# A nanobody against the FAD-binding domain of Fusarium nitrate reductase

The binder covers an exposed strand and the neighboring sheet and loops on the FAD-binding FR-type domain of nitrate reductase [NADPH] from Fusarium oxysporum. Structures and binding effects alike are a model's predictions, plausible but never measured.

Target: KTWSKAILDKKTSISPDTKIFSFKLNHEAQKIGLPTGQHLMMRLRDPATREAIIRSYTPYSDGSDCGRLDILIKIYYDTPQRKGGVMTQALDALPIGHWVDFKGPTGKFVYH

Starting nanobody: QVQLVESGGGLVQAGDSLRLSCAASGRISSRSIMGWFRQALGKEREFVAVIIGSIGKTYYTDSVKGRFTISRDNAKNTVYLQMNSLKPEDTAVYYCARDRPSGDVIVTNDKHYAYWGQGTQVTVSS

This is the structural model for those sequences.
């Protein structure tokens, strides 16, 4: 599998630290269909540090609705006592309309 | 292009149940965020409940938890609010709403919903 790009087009805040990040896939990914993913790899580059950040997530949607993915994420914010989550804070800071990379699926899963 | 129509309101006694319905003219996408809000006389419109189809989860304002249940029937393009153990303070006009299609959405913020029904009155007498 190779990395595919997806556009963040919606952030939905459910509580102060829990959000749904909604992604729209590019035209080619929409035509191919999406894996019914248990675990997808997400990659983004932190604009402040320029480091690649890679983490696995389980999407709640399989792209049957026009090649879209929704991911429910708890944001772990920095506090004075401890550092928060690198990926979740970077994703929270990512502007609407910006790209991330996805690669899937990982783990034991029957691809459709 | 989506039209929402609420029904099922009325006058009931404290302790009674009512079921509100919100029928949509167009298909409700599985990705839609559908919510119920209410506005009591002289008060700001407030969040009651939301169903988030893409993750299959529901959330409620604290004052209705355990008494109200939001659900949806995709075959009928309809969202329901089952209201049990009604109290006089539940008296309000109840509105069904659907979120805006993109951008930031806070599920409890009525300004982030783009489509609204006309409302249905619920009155609970003691």
């Amino acid at each position: 599998k190779t990395w595919s790009k997806a556009i963040l087009d919606k952030k939905t805040s459910i509580s102060p630290d829990t959000k749904i990040f909604s992604f729209k896939l590019n035209h080619e990914a929409q035509k191919i269909g999406l894996p019914t993913g248990q675990h997808l790899m997400m990659r983004l580059r932190d604009p402040a540090t320029r480091e690649a950040i890679i983490r696995s997530y389980t999407p709640y949607s399989d792209g049957s609705d026009c090649g879209r993915l929704d991911i429910l994420i708890k944001i772990y914010y920095d506090t004075p006592q401890r550092k928060g989550g690198v990926m979740t804070q970077a994703l929270d800071a990512l502007p609407i309309g910006h790209w991330v990379d996805f690669k899937g699926p990982t783990g034991k899963f029957v691809y459709h | 292009q989506v039209q929402l129509v609420e029904s099922g309101g009325g006058l009931v006694q404290a302790g009674d149940s009512l079921r509100l319905s919100c029928a949509a003219s167009g298909r409700i996408s599985s990705r839609s965020i559908m919510g119920w809000f209410r506005q009591a006389l002289g008060k700001e419109r407030e969040f009651v409940a939301v169903i988030i189809g893409s993750i299959g989860k529901t959330y409620y304002t604290d004052s209705v938890k355990g008494r109200f249940t939001i659900s949806r029937d995709n075959a009928k393009n309809t969202v329901y609010l089952q209201m049990n153990s009604l109290k006089p303070e539940d008296t309000a006009v109840y509105y069904c709403a659907r979120d805006r299609p993109s951008g930031d959405v806070i599920v409890t913020n009525d300004k982030h919903y783009a489509y609204w029904g006309q409302g249905t009155q619920v009155t609970v007498s003691s």

Numbering runs sequentially along each chain, not by an antibody scheme. All mutations are in the binder, and each variant is compared with its parent, the best design so far.

CDR3 pairs backbone to backbone with the target strand from D9 to S13. CDR2 covers a hydrophobic patch of target I14, I20, Y60 and L72, while CDR1 reaches acidic target D65 and D70.

## CDR1 and CDR2 at the acidic patch

The first variant changes I to L at position 33 and S to N at position 54. I33 rests on target T12, and S54 hydrogen-bonds to target D70. After these mutations, the binder is predicted to bind as before, and the parent stays. L33 still meets T12, while N54 leaves D70 and only grazes target D62. A new salt bridge from binder R31 to target D9 may offset that loss.

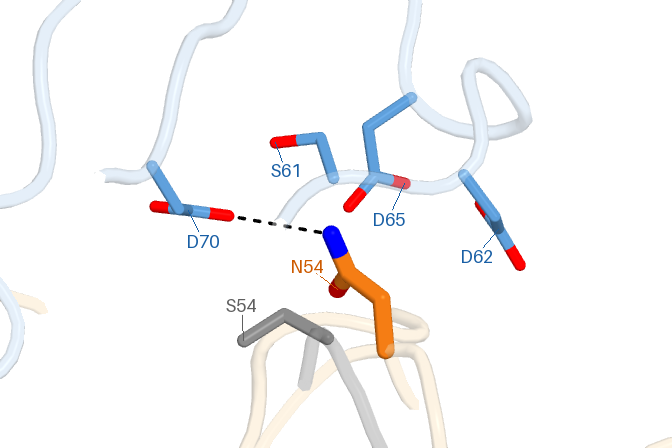
S to N at position 54 near target D62 and D70, with the old side chain gray, the new one orange and target residues blue. These views use one predicted model apiece and draw its polar contacts as dashes; a bond that most other predictions lack is treated as absent in the text.

Next come R to T at position 31 and V to T at position 105. R31 forms salt bridges with target D65 and D70, close to the like-charged R68. V105 pairs with the target strand and lies against K10 and T12. This variant's predicted binding underperforms the parent's, and it is dropped. No reliable pose emerges, so the contacts cannot say which mutation is responsible.

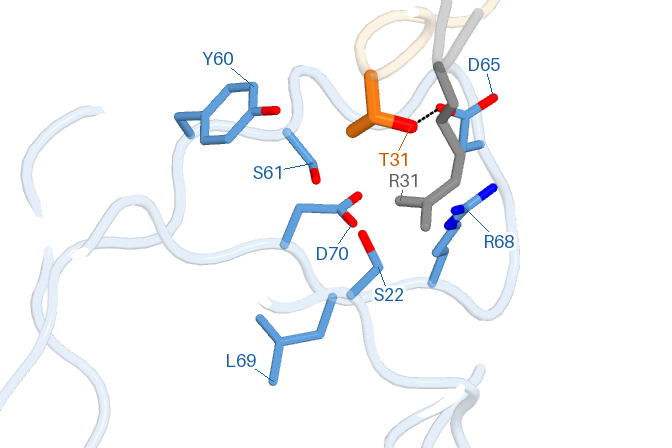
R to T at position 31, with target D65, R68 and D70.

Another variant combines R to N at position 31, S to R at 54, I to T at 106 and V to I at 107. R31 and S54 share target D70, I106 brushes target S13, and V107 bonds to the S13 backbone. The modelled grip is tighter than before, and this becomes the parent. N31 hydrogen-bonds with target K10 through backbone, and R54 gains a salt bridge to target D62 and a hydrogen bond to S64. T106 changes little, while I107 also reaches target I14. Relocating the positive charge and adding hydrophobic contact may both help, though neither is isolated.

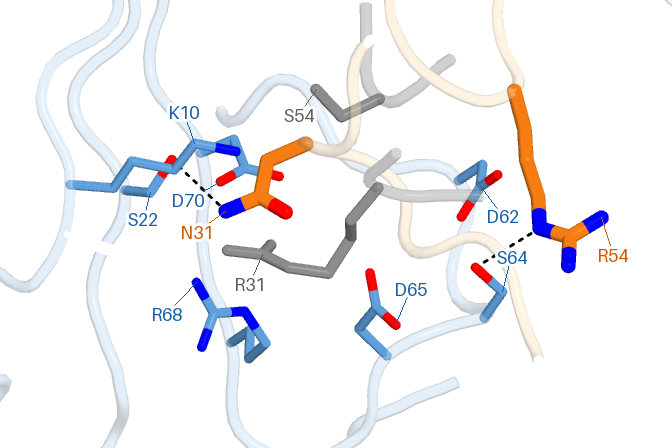
R to N at position 31 and S to R at 54, with target K10, D62, S64 and D70.

## Along the target strand, from K10 to I14

Y to I at position 59 comes with D to W at position 99. Y59 lies against target I14, and D99 forms a salt bridge with target K10. The pair is likely a large setback and is discarded. The model cannot place this binder with confidence. Tryptophan removes the charge that complements K10 and adds bulk, a plausible but unseparated cause.

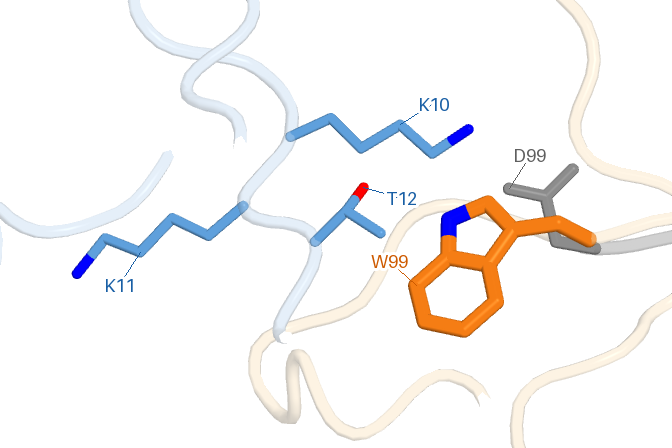
D to W at position 99 near target K10, with the variant laid onto the earlier design's pose.

CDR3 then takes P to A at position 101 and D to E at position 104. P101 skims target K10, and D104 skims target K11 and I96. Given these mutations, the binder is expected to bind the target better, and both carry forward. A101 remains peripheral, but E104 settles against K11, and binder K57 meets target Y60. Glutamate's extra carbon may give it the reach to lie along the lysine.

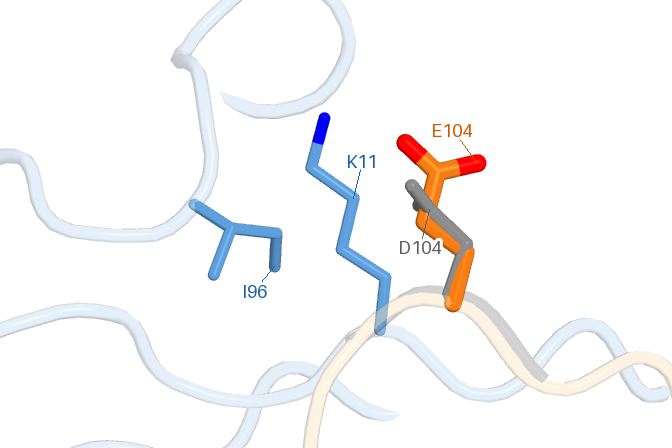
D to E at position 104, with target K11 and I96.

The next mutations are I to T at position 52 and D to E at position 99. I52 covers target I14 and I20 and makes a backbone hydrogen bond with Y60, while D99 pairs with target K10. After the change, the binder is predicted to bind far more loosely, so the parent stays. T52 hydrogen-bonds to Y60 but loses both isoleucines, and E99 keeps the salt bridge. Lost hydrophobic cover is a reasonable explanation, though the longer acid may also fit poorly.

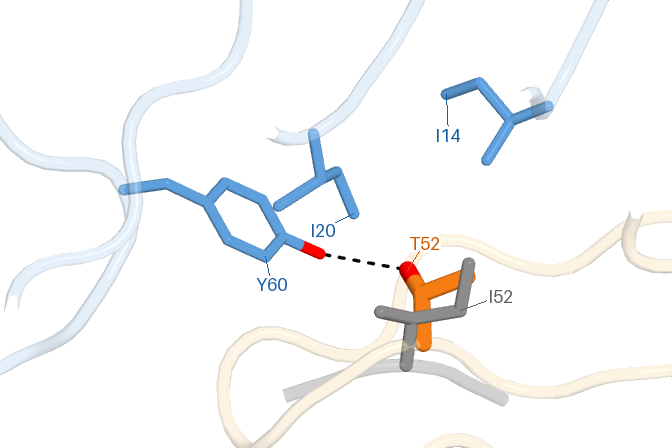
I to T at position 52, with target I14, I20 and Y60.

R to Q at position 54 is paired with I to F at position 107. In this parent, R54 only grazes target D62, while I107 bonds to the target S13 backbone and touches I14. Predicted binding falls far below the parent's, and neither mutation is kept. Q54 finds no lasting partner, and F107 retains I14 but loses the backbone bond. Binder I52 and K57 also lose contacts. The ring may pry this end of CDR3 off the strand.

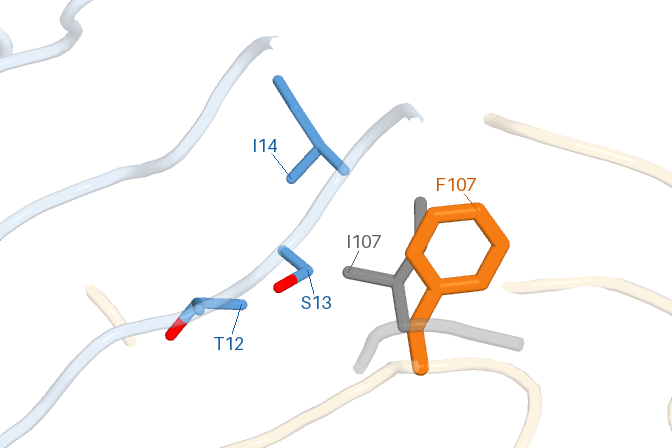
I to F at position 107, with target T12, S13 and I14.

## The CDR2 loop and the CDR3 turn

This variant has G to L at position 53 and S to G at position 102. G53 has no stable target contact, and S102 brushes target D9 and K10. The computed grip is tighter than before, making this the parent. Neither new residue adds contact. Instead, binder R54 forms a salt bridge with target D70 and lies against R68 despite their like charges, while binder I52 leaves target I14. The benefit may be indirect, through loop shape.

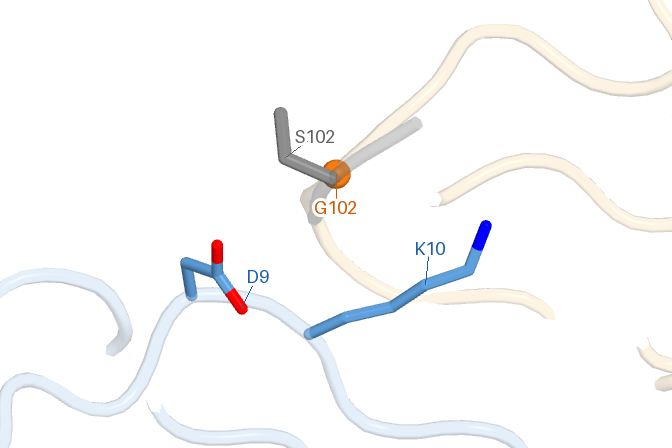
S to G at position 102, with target D9 and K10.

The next combination is S to N at position 30, R to L at 54, Y to L at 59 and E to Y at 104. S30 skims target D65, and R54 contacts target S22, D65, R68 and D70. Y59 touches target I14, and E104 touches target K11 and I96. The set is likely a wash and is not adopted. N30 hydrogen-bonds to target D62, L54 lies against target I20, Y60 and D70, and L59 loses contact. Y104 adds a hydrogen bond to the I96 backbone. These gains may balance the lost salt bridge and other contacts.

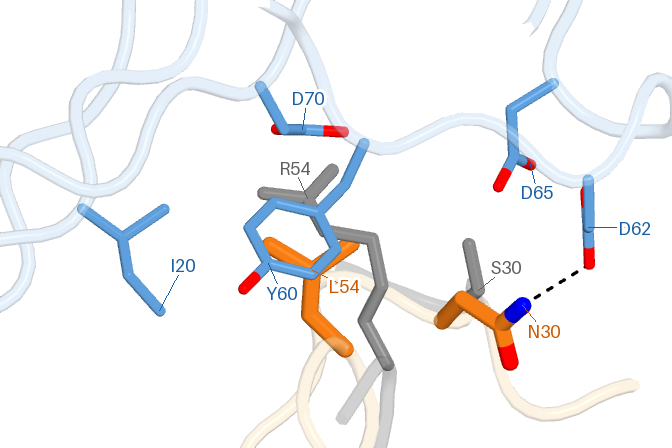
R to L at position 54 and S to N at 30 near target I20, Y60, D62 and D70, with the old binder laid onto the new pose.

## Both ends of the strand pairing

S to Y at position 32 and I to E at 33 accompany D to Y at 99 and I to F at 107. S32 and I33 lightly touch target K10, and I33 also T12. D99 pairs with K10, and I107 holds target S13 and I14. With these mutations, the binder is expected to bind much worse, and the parent stands. Its placement is uncertain. Losing the acid and crowding the strand are both plausible causes.

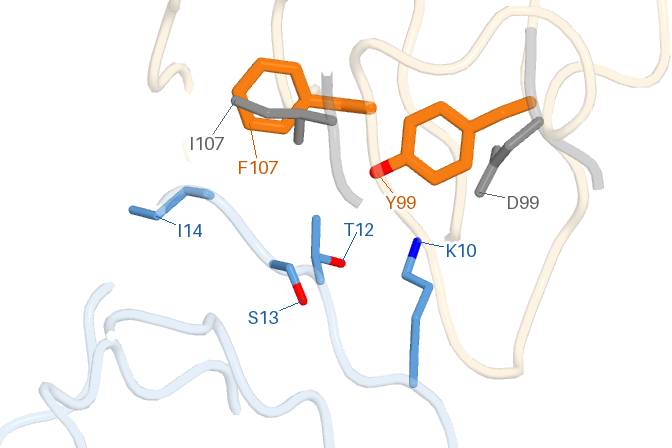
I to F at position 107 and D to Y at 99, with target K10, S13 and I14.

Another variant carries N to G at position 31, D to Q at 99, G to I at 103 and I to R at 107. N31 and D99 hold target K10, G103 pairs with the backbone of target D9 and K11, and I107 holds target S13 and I14. Afterward, the modelled binding is far looser, and the set is dropped. No dependable pose results. Several anchors change together, so none can be singled out.

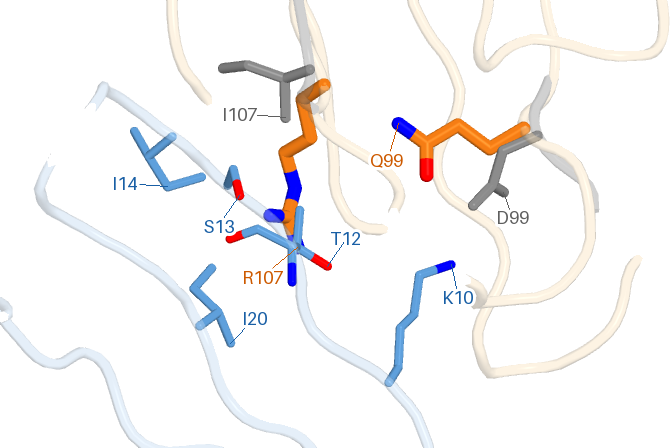
I to R at position 107 and D to Q at 99 near target K10 and I14, with the variant laid onto the earlier design's pose.

## Around target D9 and I14

Y to F at position 59 joins G to N at position 102. Y59 rests on target I14, and G102 grazes target D9 and K10. Predicted binding parallels the parent's, which stays. F59 keeps I14, suggesting that the hydroxyl is dispensable. N102 and binder N31 both gain contact with D9, without evident benefit.

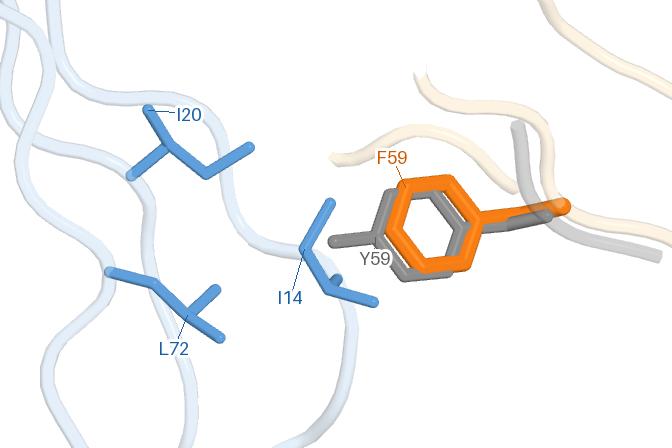
Y to F at position 59, with target I14, I20 and L72.

Next are S to D at position 30, S to V at 32, G to D at 102 and E to D at 104. S30, S32 and G102 lightly touch target D65, K10 and the D9–K10 pair, respectively. E104 lies against target K11 and I96. The expected grip is no tighter or looser, and the parent remains. D30, V32 and D102 stay marginal, while D104 keeps only K11. These edge positions seem tolerant, so glutamate's length may matter little here.

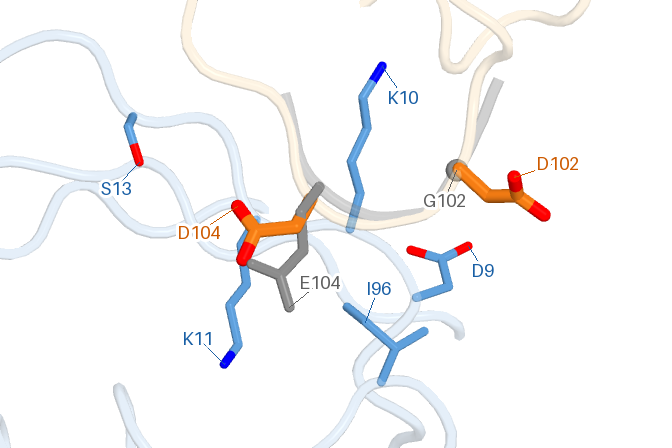
E to D at position 104 and G to D at 102, with target D9, K10, K11 and I96.

## Side chains over the sheet

This variant changes I to F at position 33, I to L at 55, R to T at 100 and V to I at 105. I33 and R100 brush target K10, and I33 also T12. I55 meets target Y60 and D70, and V105 pairs with the strand beside T12. The combination is likely a setback and is not kept. F33 rests on T12, T100 makes a backbone hydrogen bond with K10, and I105 keeps the pairing and adds K10. However, L55 loses D70, binder R54 leaves target R68, and binder T106 leaves target S13. Those losses may outweigh the gains, but the contacts give no clear answer.

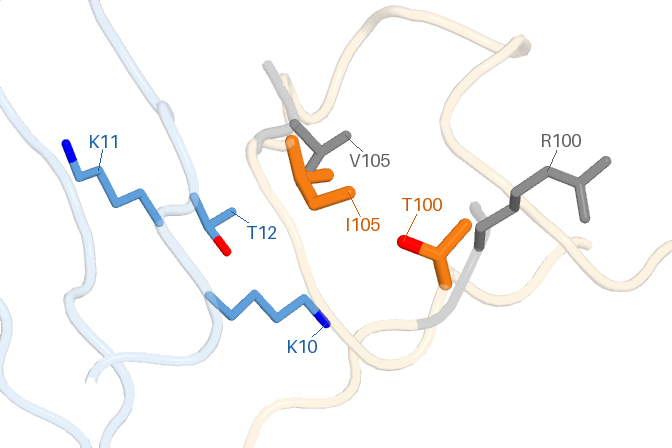
V to I at position 105 and R to T at 100, with target K10, K11 and T12.

R to A at position 54 comes with Y to M at position 59. R54 bonds to target S22 and D70, and Y59 touches target I14. So mutated, the binder is predicted to bind worse, and the parent stays. M59 keeps I14, while A54 merely touches D70. Alanine offers neither arginine's salt bridge nor leucine's broad contact, which may explain the decline.

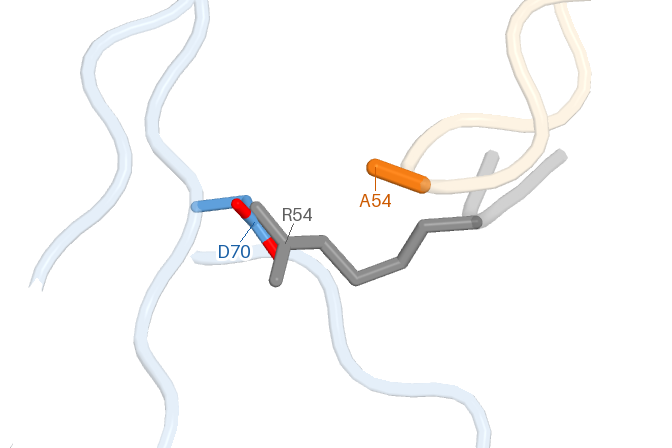
R to A at position 54 near target D70, with the old binder laid onto the new pose.

I to N at position 52 accompanies G to E at position 103. I52 covers target I20, and G103 pairs with the backbone of target D9 and K11. After these mutations, the binder is expected to bind more loosely, and both are dropped. N52 loses steady contact, and E103 loses the backbone bonds. Polar asparagine probably suits I20 poorly, and the turn may need glycine's flexibility.

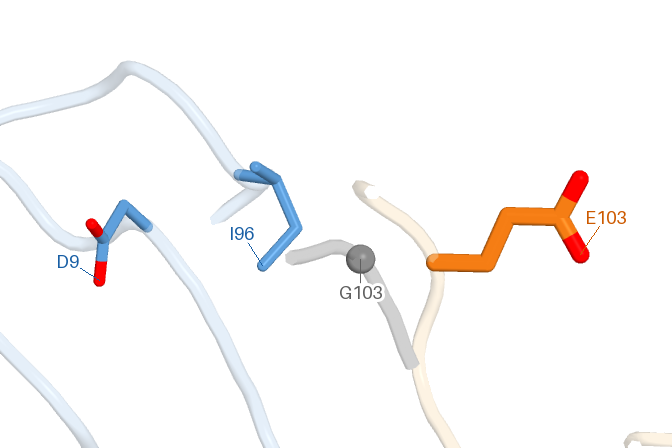
G to E at position 103, with target D9 and I96.

## What this target wants

The best design carries N31, L53, R54, A101, G102, E104, T106 and I107. It is predicted to bind far better than the start, with a confidently modelled interface.

Best design: QVQLVESGGGLVQAGDSLRLSCAASGRISSNSIMGWFRQALGKEREFVAVIILRIGKTYYTDSVKGRFTISRDNAKNTVYLQMNSLKPEDTAVYYCARDRAGGEVTITNDKHYAYWGQGTQVTVSS

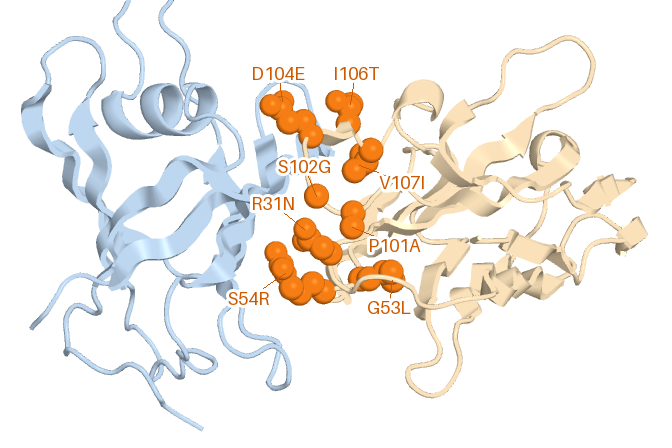
The whole final complex, with the target pale blue, the binder pale orange and side chains that differ from the start as orange spheres.

The predictions favor a CDR3 that pairs with target D9 to S13 through binder G103, V105 and I107. They favor glycine at 103, valine at 105 and a branched aliphatic residue against target I14 at 107. Target K10 is best served by binder D99, supported by N31. Every variant replacing D99 is predicted to bind far worse, although each also carries other mutations.

In CDR2, the predictions favor isoleucines at 52 and 55 over target I20 and Y60, with tyrosine or phenylalanine at 59 against I14. Position 54 suits arginine reaching target D70, with leucine a possible alternative. Positions 30, 102 and 104 appear permissive.

The predictions disfavor polar residues at 52, alanine at 54, large side chains at 103, and phenylalanine or arginine at 107. These are inferences from combined mutations, since no variant tests one alone.